# Substitutions in a nanobody against a Pedobacter DUF4369 protein

The target was a DUF4369 domain-containing protein from an unclassified Pedobacter, possibly just one domain of it.

Target sequence: MKFLSTIIFLCFATSAFSQTGKMFKGTINNTNKVTLYLQNTDQGTHADRILGVYKYDNQQQYILLNGYLNDKGNIVLVEQASPNFSGVFFGTLKANEIKGKWISADQTKTYPFQLQEIKANASQKELFDKAIVNKANEFSNY

Starting nanobody, numbered sequentially rather than by an antibody scheme: QVQLVESGGGLVQAEGSLRLSCLVSGDTSSIISMGWYRQAPGKQREFVARISYLGLPSYADSVRGRFTISKDNSKKTLYLQMGSLQPEDTAVYYCRLGQGREYWGQGTQVTVSS

All structures and binding outcomes here were computed, and none was measured experimentally.

## 1. Position 54

The first variant put phenylalanine in place of Leu54 in the binder's CDR2. The starting design had no reliable pose, so the leucine's contacts were unknown.

The substitution probably left the binder holding the target more tightly, as modelled, and this variant became the baseline. Phe54 lay against Lys22, Leu38, Gln39, Asn40 and Ile50 on the target's strands. A broad aromatic ring may have covered this partly hydrophobic patch better than leucine could.

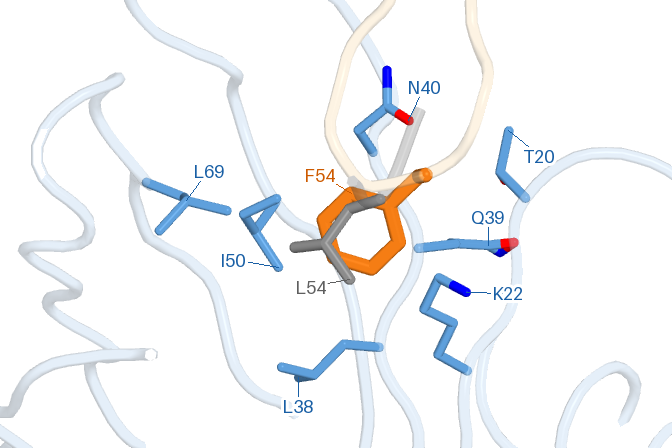
Phenylalanine in place of Leu54 near target Lys22, Leu38 and Ile50, with the old side chain gray, the new one orange and target residues blue. Only one of the repeated predictions is pictured each time, with dashes for its possible hydrogen bonds; the text counts only contacts that most of the models share.

## 2. Positions 32 and 52

Valine went in place of Ile32 in CDR1, and glycine in place of Ser52 in CDR2. Ile32 had touched the target's Asp71, Gly73 and Leu93, while Ser52 had hydrogen-bonded to its Gln43.

For predicted binding, the pair was inconsequential, and neither was kept. Val32 contacted target Leu69, Asp71 and Gly73, and Gly52 only grazed Asp48. New contacts from CDR3 to target Asp71 and Lys72 may have offset the lost hydrogen bond.

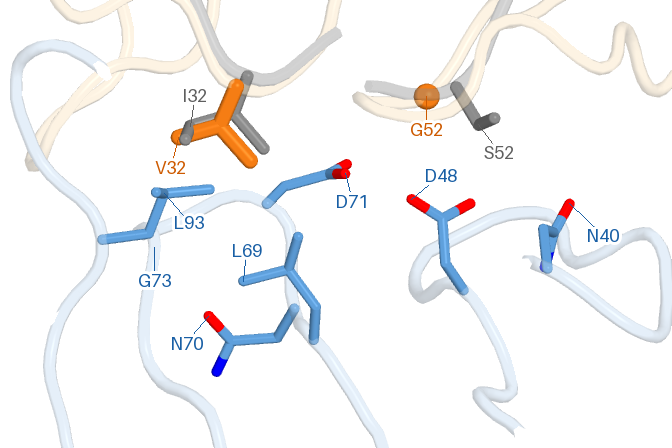
Valine in place of Ile32 and glycine in place of Ser52, with target Asp48, Leu69, Asp71 and Leu93.

## 3. Position 50

Aspartate was tried in place of Arg50 in CDR2. The arginine had formed salt bridges with target Asp48 and Asp71, hydrogen-bonded to the Gly44 backbone and rested on Thr45.

For this variant, predicted binding deteriorated sharply, and the baseline stood. No dependable pose emerged. The likely cause was a negative charge placed between two acidic target residues, replacing attraction with repulsion.

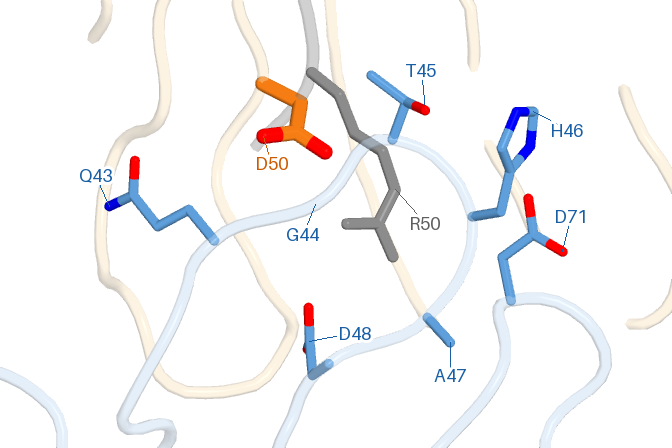
Aspartate in place of Arg50, with target Gly44, Thr45, Asp48 and Asp71.

## 4. Positions 54 and 100

This variant had glycine in place of Phe54 and proline in place of Gly100 in CDR3. Phe54 had covered the target patch around Leu38 and Ile50, whereas Gly100 had only brushed Asp71 and Lys72.

With both substitutions, the complex was expected to form far less readily, so they were discarded. The binder could not be placed with confidence. Removing the ring plausibly cost much of the packing, but proline might also have distorted CDR3, and the effects could not be separated.

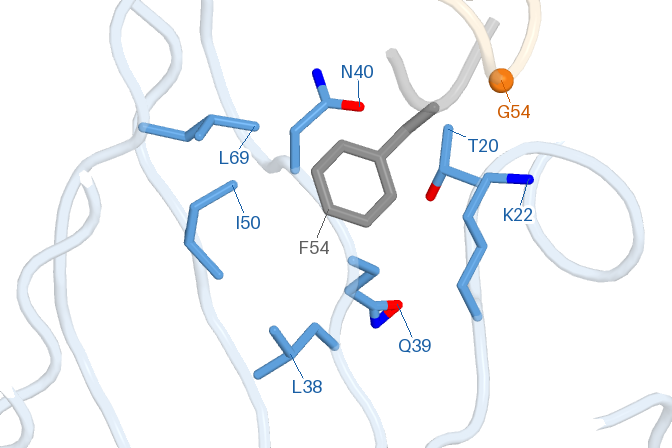
Glycine in place of Phe54, laid onto the earlier design's pose beside target Lys22, Leu38 and Ile50.

## 5. Positions 53 and 54

In CDR2, phenylalanine went in place of Tyr53 and leucine in place of Phe54. Tyr53 had leaned on target Lys22, Leu69 and Leu93 and hydrogen-bonded to Asn96 and Glu117, while Phe54 occupied the neighboring patch.

The modelled binder appeared to bind less tightly, and the baseline was retained. The pose was again uncertain. Leucine was a reasonable suspect, given the first variant, although losing the tyrosine hydroxyl could have contributed.

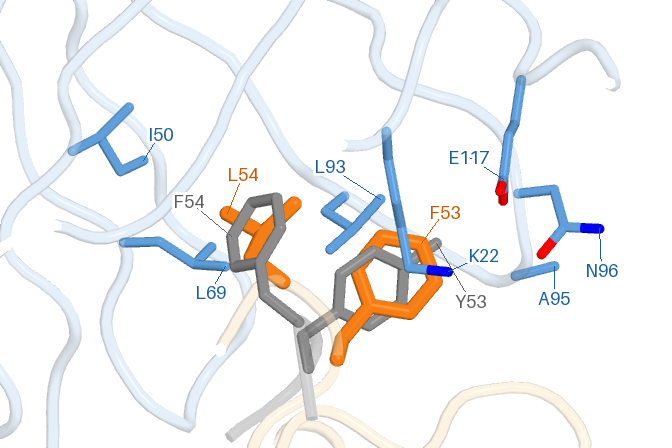
Phenylalanine in place of Tyr53 and leucine in place of Phe54, with target Lys22, Ile50, Asn96 and Glu117.

## 6. Positions 57 and 98

Isoleucine was put in place of Pro57 in CDR2, and alanine in place of Gly98 in CDR3. The backbone of Pro57 had hydrogen-bonded to target Gln43, and Gly98 had scarcely reached Asp71.

Relative to the baseline, the pair seemed to favor complex formation in the prediction, and both were carried forward. Ile57 only skimmed Gln43, while Ala98 settled against Asp71. The added methyl may have filled a small gap, but neither substitution could be credited alone.

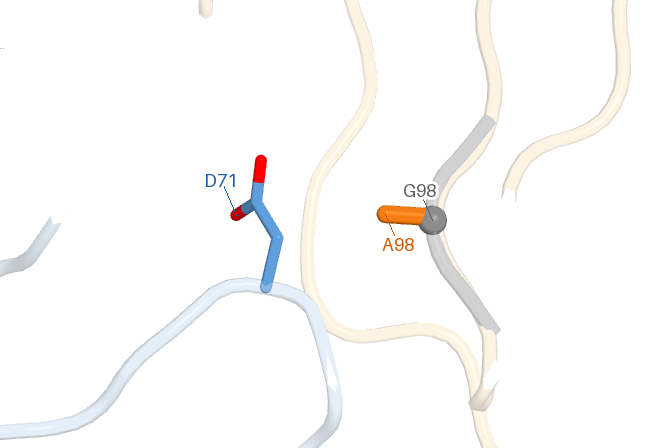
Alanine in place of Gly98, beside target Asp71.

## 7. Position 100

Leucine went in place of the binder's Gly100, which had lain at the fringe of target Asp71 and Lys72.

This probably left the modelled binder holding the target less tightly, and it was dropped. Leu100 did reach target Lys94, so an added contact was no guarantee of improvement. Glycine may have allowed a CDR3 conformation that larger residues hindered.

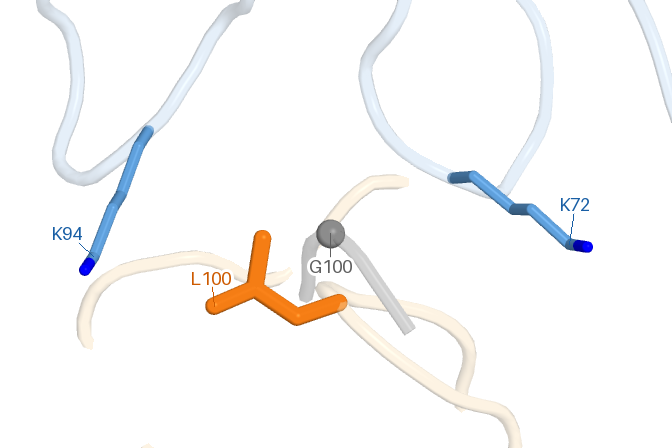
Leucine in place of Gly100, with target Lys72 and Lys94.

## 8. Position 100

Next came tyrosine in place of Gly100, the same residue bordering the target's Asp71 and Lys72 loop.

For predicted binding, tyrosine was harmful, and glycine stayed. The ring made only glancing contact with target Lys72, apparently giving up backbone flexibility for little new packing.

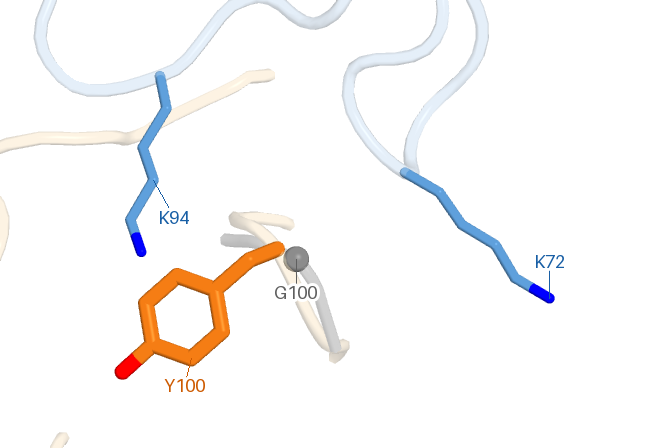
Tyrosine in place of Gly100, with target Lys72 and Lys94.

## 9. Position 50

Proline was tried in place of Arg50, which in this baseline hydrogen-bonded to target Gln43 and paired with Asp48 and Asp71.

Predicted binding deteriorated, and the variant was set aside. Pro50 hardly reached Gln43 and made no salt bridges. Other CDR2 residues now met target Phe17 and Gln19, suggesting that the binder had shifted without its charged anchor.

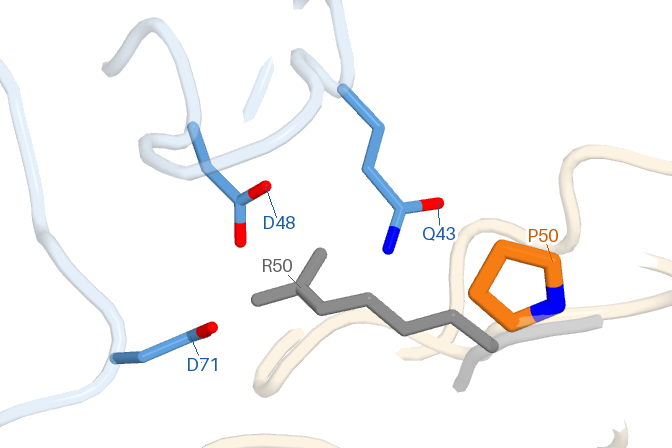
Proline in place of Arg50, with target Gln43, Asp48 and Asp71.

## 10. Position 50

Lysine in place of Arg50 kept a positive charge where the arginine had bridged target Asp48 and Asp71.

The complex was expected to form less readily, so arginine remained. Lys50 paired with Asp48 and hydrogen-bonded to the target's Gly44 backbone, but missed Asp71. That aspartate also lost its hydrogen bond to binder Ser33 and ended up near the binder's similarly charged Glu102. Arginine's wide guanidinium group probably spanned both aspartates in a way that a single amine could not.

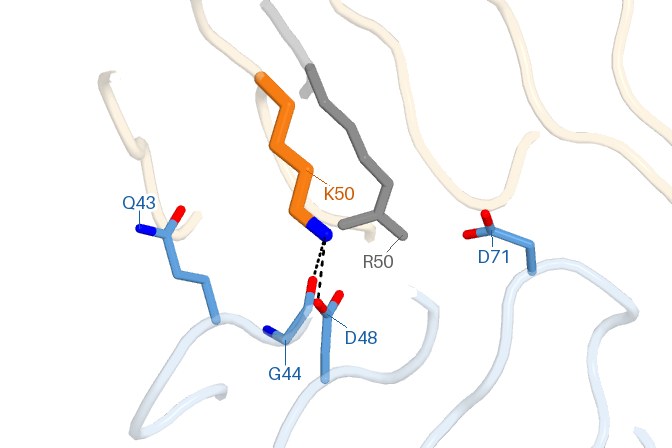
Lysine in place of Arg50, with target Gly44, Asp48 and Asp71.

## 11. Position 53

Phenylalanine went in place of Tyr53, this time alone. The tyrosine had contacted target Lys22, Leu69 and Leu93 and hydrogen-bonded to Asn96 and Glu117.

The modelled binder appeared to bind about as tightly, and the baseline was unchanged. Phe53 preserved the packing without either hydrogen bond, so the ring seemed to matter more than the hydroxyl. This pointed to Leu54 as the liability in variant 5, although the baseline had changed since.

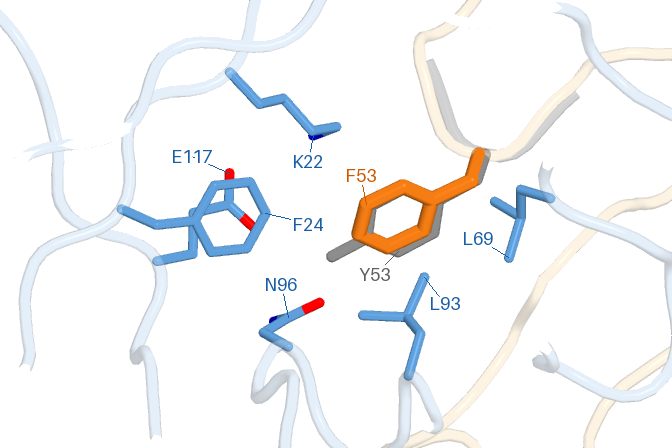
Phenylalanine in place of Tyr53, with target Lys22, Leu69, Leu93, Asn96 and Glu117.

## 12. Position 57

Valine was put in place of the binder's Ile57, which had only skimmed target Gln43.

The substitution seemed to leave predicted complex formation unaffected and was not adopted. Val57 touched Gln43 just as lightly, and binder Leu56 lost a contact with target Asp42. Isoleucine's extra carbon apparently did little at this peripheral position.

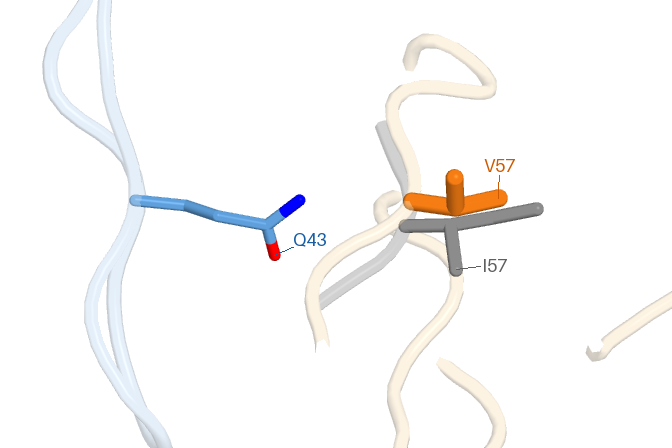
Valine in place of Ile57, beside target Gln43.

## 13. Position 58

Lysine went in place of Ser58 in CDR2. The serine had rested against target Gln43 and hydrogen-bonded to it.

This probably left the modelled binder holding the target more tightly, and it became the baseline. Lys58 gave up the hydrogen bond but lay along Gln43 and Gly44, while binder Tyr37 and Arg50 gained contacts with target His46. With no salt bridge from the lysine, the benefit may have come from its length and a closer fit to this target loop.

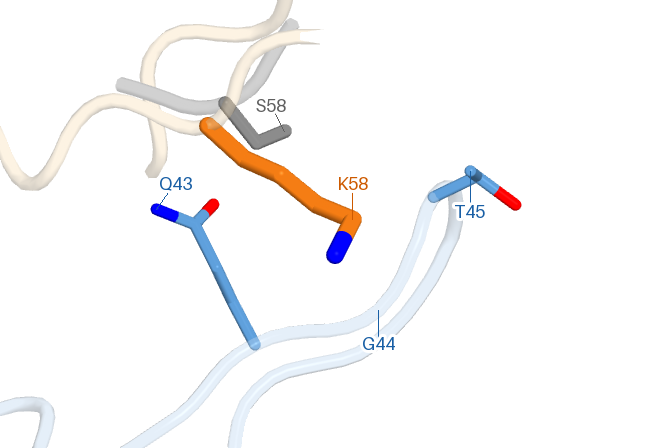
Lysine in place of Ser58, with target Gln43, Gly44 and Thr45.

## 14. Position 56

Glycine was tried in place of Leu56 in CDR2. The leucine had pressed against target Asn40 and Gln43, with a backbone hydrogen bond to the latter.

For predicted binding, the substitution was beneficial, and it was kept. Gly56 itself made little contact, but its neighbors rearranged. Binder Arg50 exchanged its hydrogen bond to target Gln43 for one to the Ala47 backbone, and Ser52 switched from Asn40 to Asp48. Binder Arg96 lost a hydrogen bond to His46. A smaller, more flexible residue may have let CDR2 settle better around Asp48.

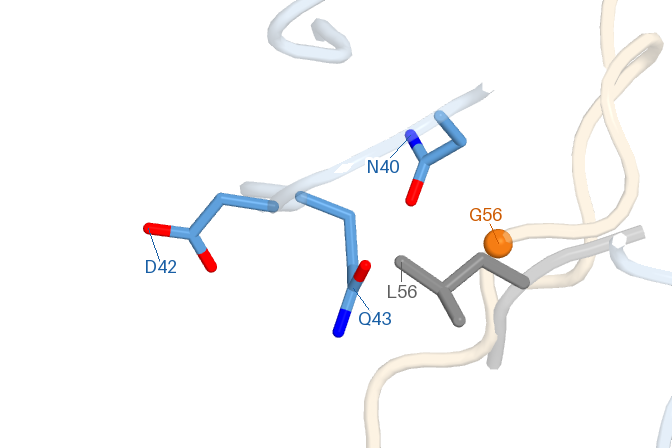
Glycine in place of Leu56, with target Asn40, Asp42 and Gln43.

## 15. Position 98

Aspartate went in place of Ala98, the CDR3 residue resting on target Asp71.

Predicted binding deteriorated severely, and alanine was retained. Asp98 put one carboxylate beside another, and the binder's CDR1 lost contacts with target Leu69, Leu93 and Lys94. Repulsion from Asp71 probably displaced the binder, and new contacts with target Lys72 and Ile75 did not compensate.

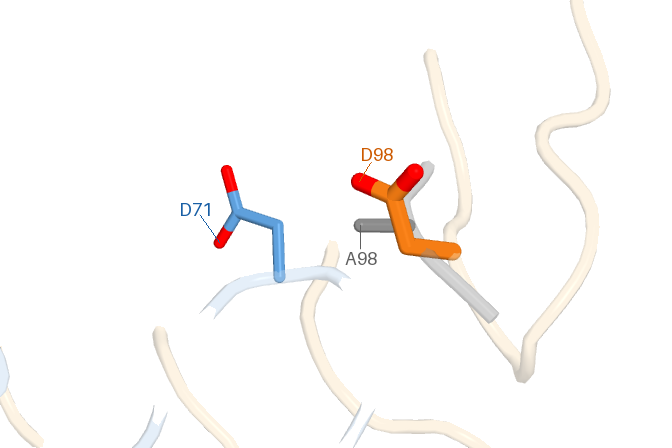
Aspartate in place of Ala98, beside target Asp71.

## 16. Position 100

Leucine in place of Gly100 was tested on the updated baseline, where the glycine still just brushed target Asp71 and Lys72.

The complex was expected to form far less readily, and the variant was rejected. Leu100 again reached target Lys94. The contacts did not explain the size of the loss, though it fitted a preference for glycine here.

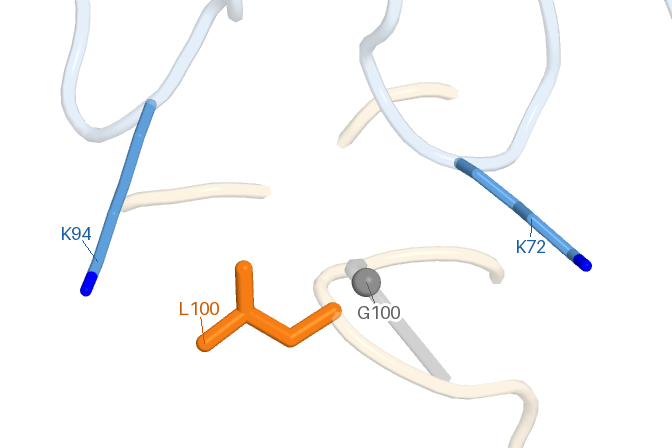
Leucine in place of Gly100 on the updated baseline, with target Lys72 and Lys94.

## The best design and what the target wants

Variant 14 was the best overall, with a confidently modelled interface and far better predicted binding than the start. It carried Phe54, Gly56, Ile57, Lys58 and Ala98.

Final sequence: QVQLVESGGGLVQAEGSLRLSCLVSGDTSSIISMGWYRQAPGKQREFVARISYFGGIKYADSVRGRFTISKDNSKKTLYLQMGSLQPEDTAVYYCRLAQGREYWGQGTQVTVSS

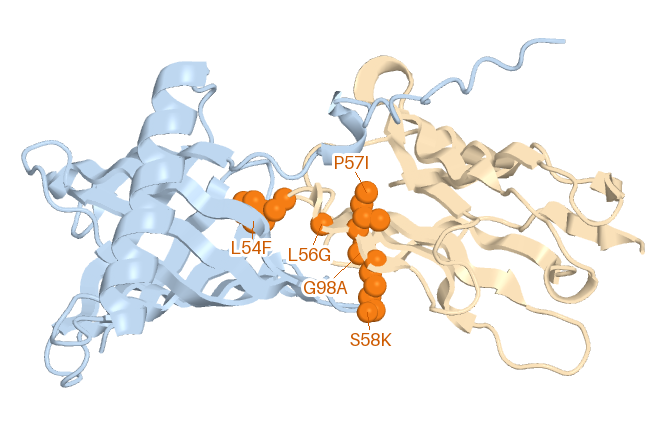
The final complex, with the target pale blue, the binder pale orange and the side chains that differ from the start as orange spheres.

The predictions favored a binder that answered the target's Asp48 and Asp71 with positive charge and hydrogen bonds. Arginine at binder position 50 bridged both, and even lysine fell short. Binder Ser52 supported it at Asp48, as did Ser33 and Arg96 at Asp71.

They also favored aromatic rings on the target's strands: binder Phe54 over Lys22, Phe24, Leu38, Ile50 and Leu69, and tyrosine or phenylalanine at 53 against Lys22 and Leu93. Binder Ile32 added hydrophobic contact with Leu69 and Leu93.

Around these anchors, the preferred binder had glycine at 56 and 100, a small uncharged residue at 98, lysine at 58, and either isoleucine or valine at 57. The predictions argued against acidic residues at 50 or 98, removing the ring at 54, and adding bulk at 100.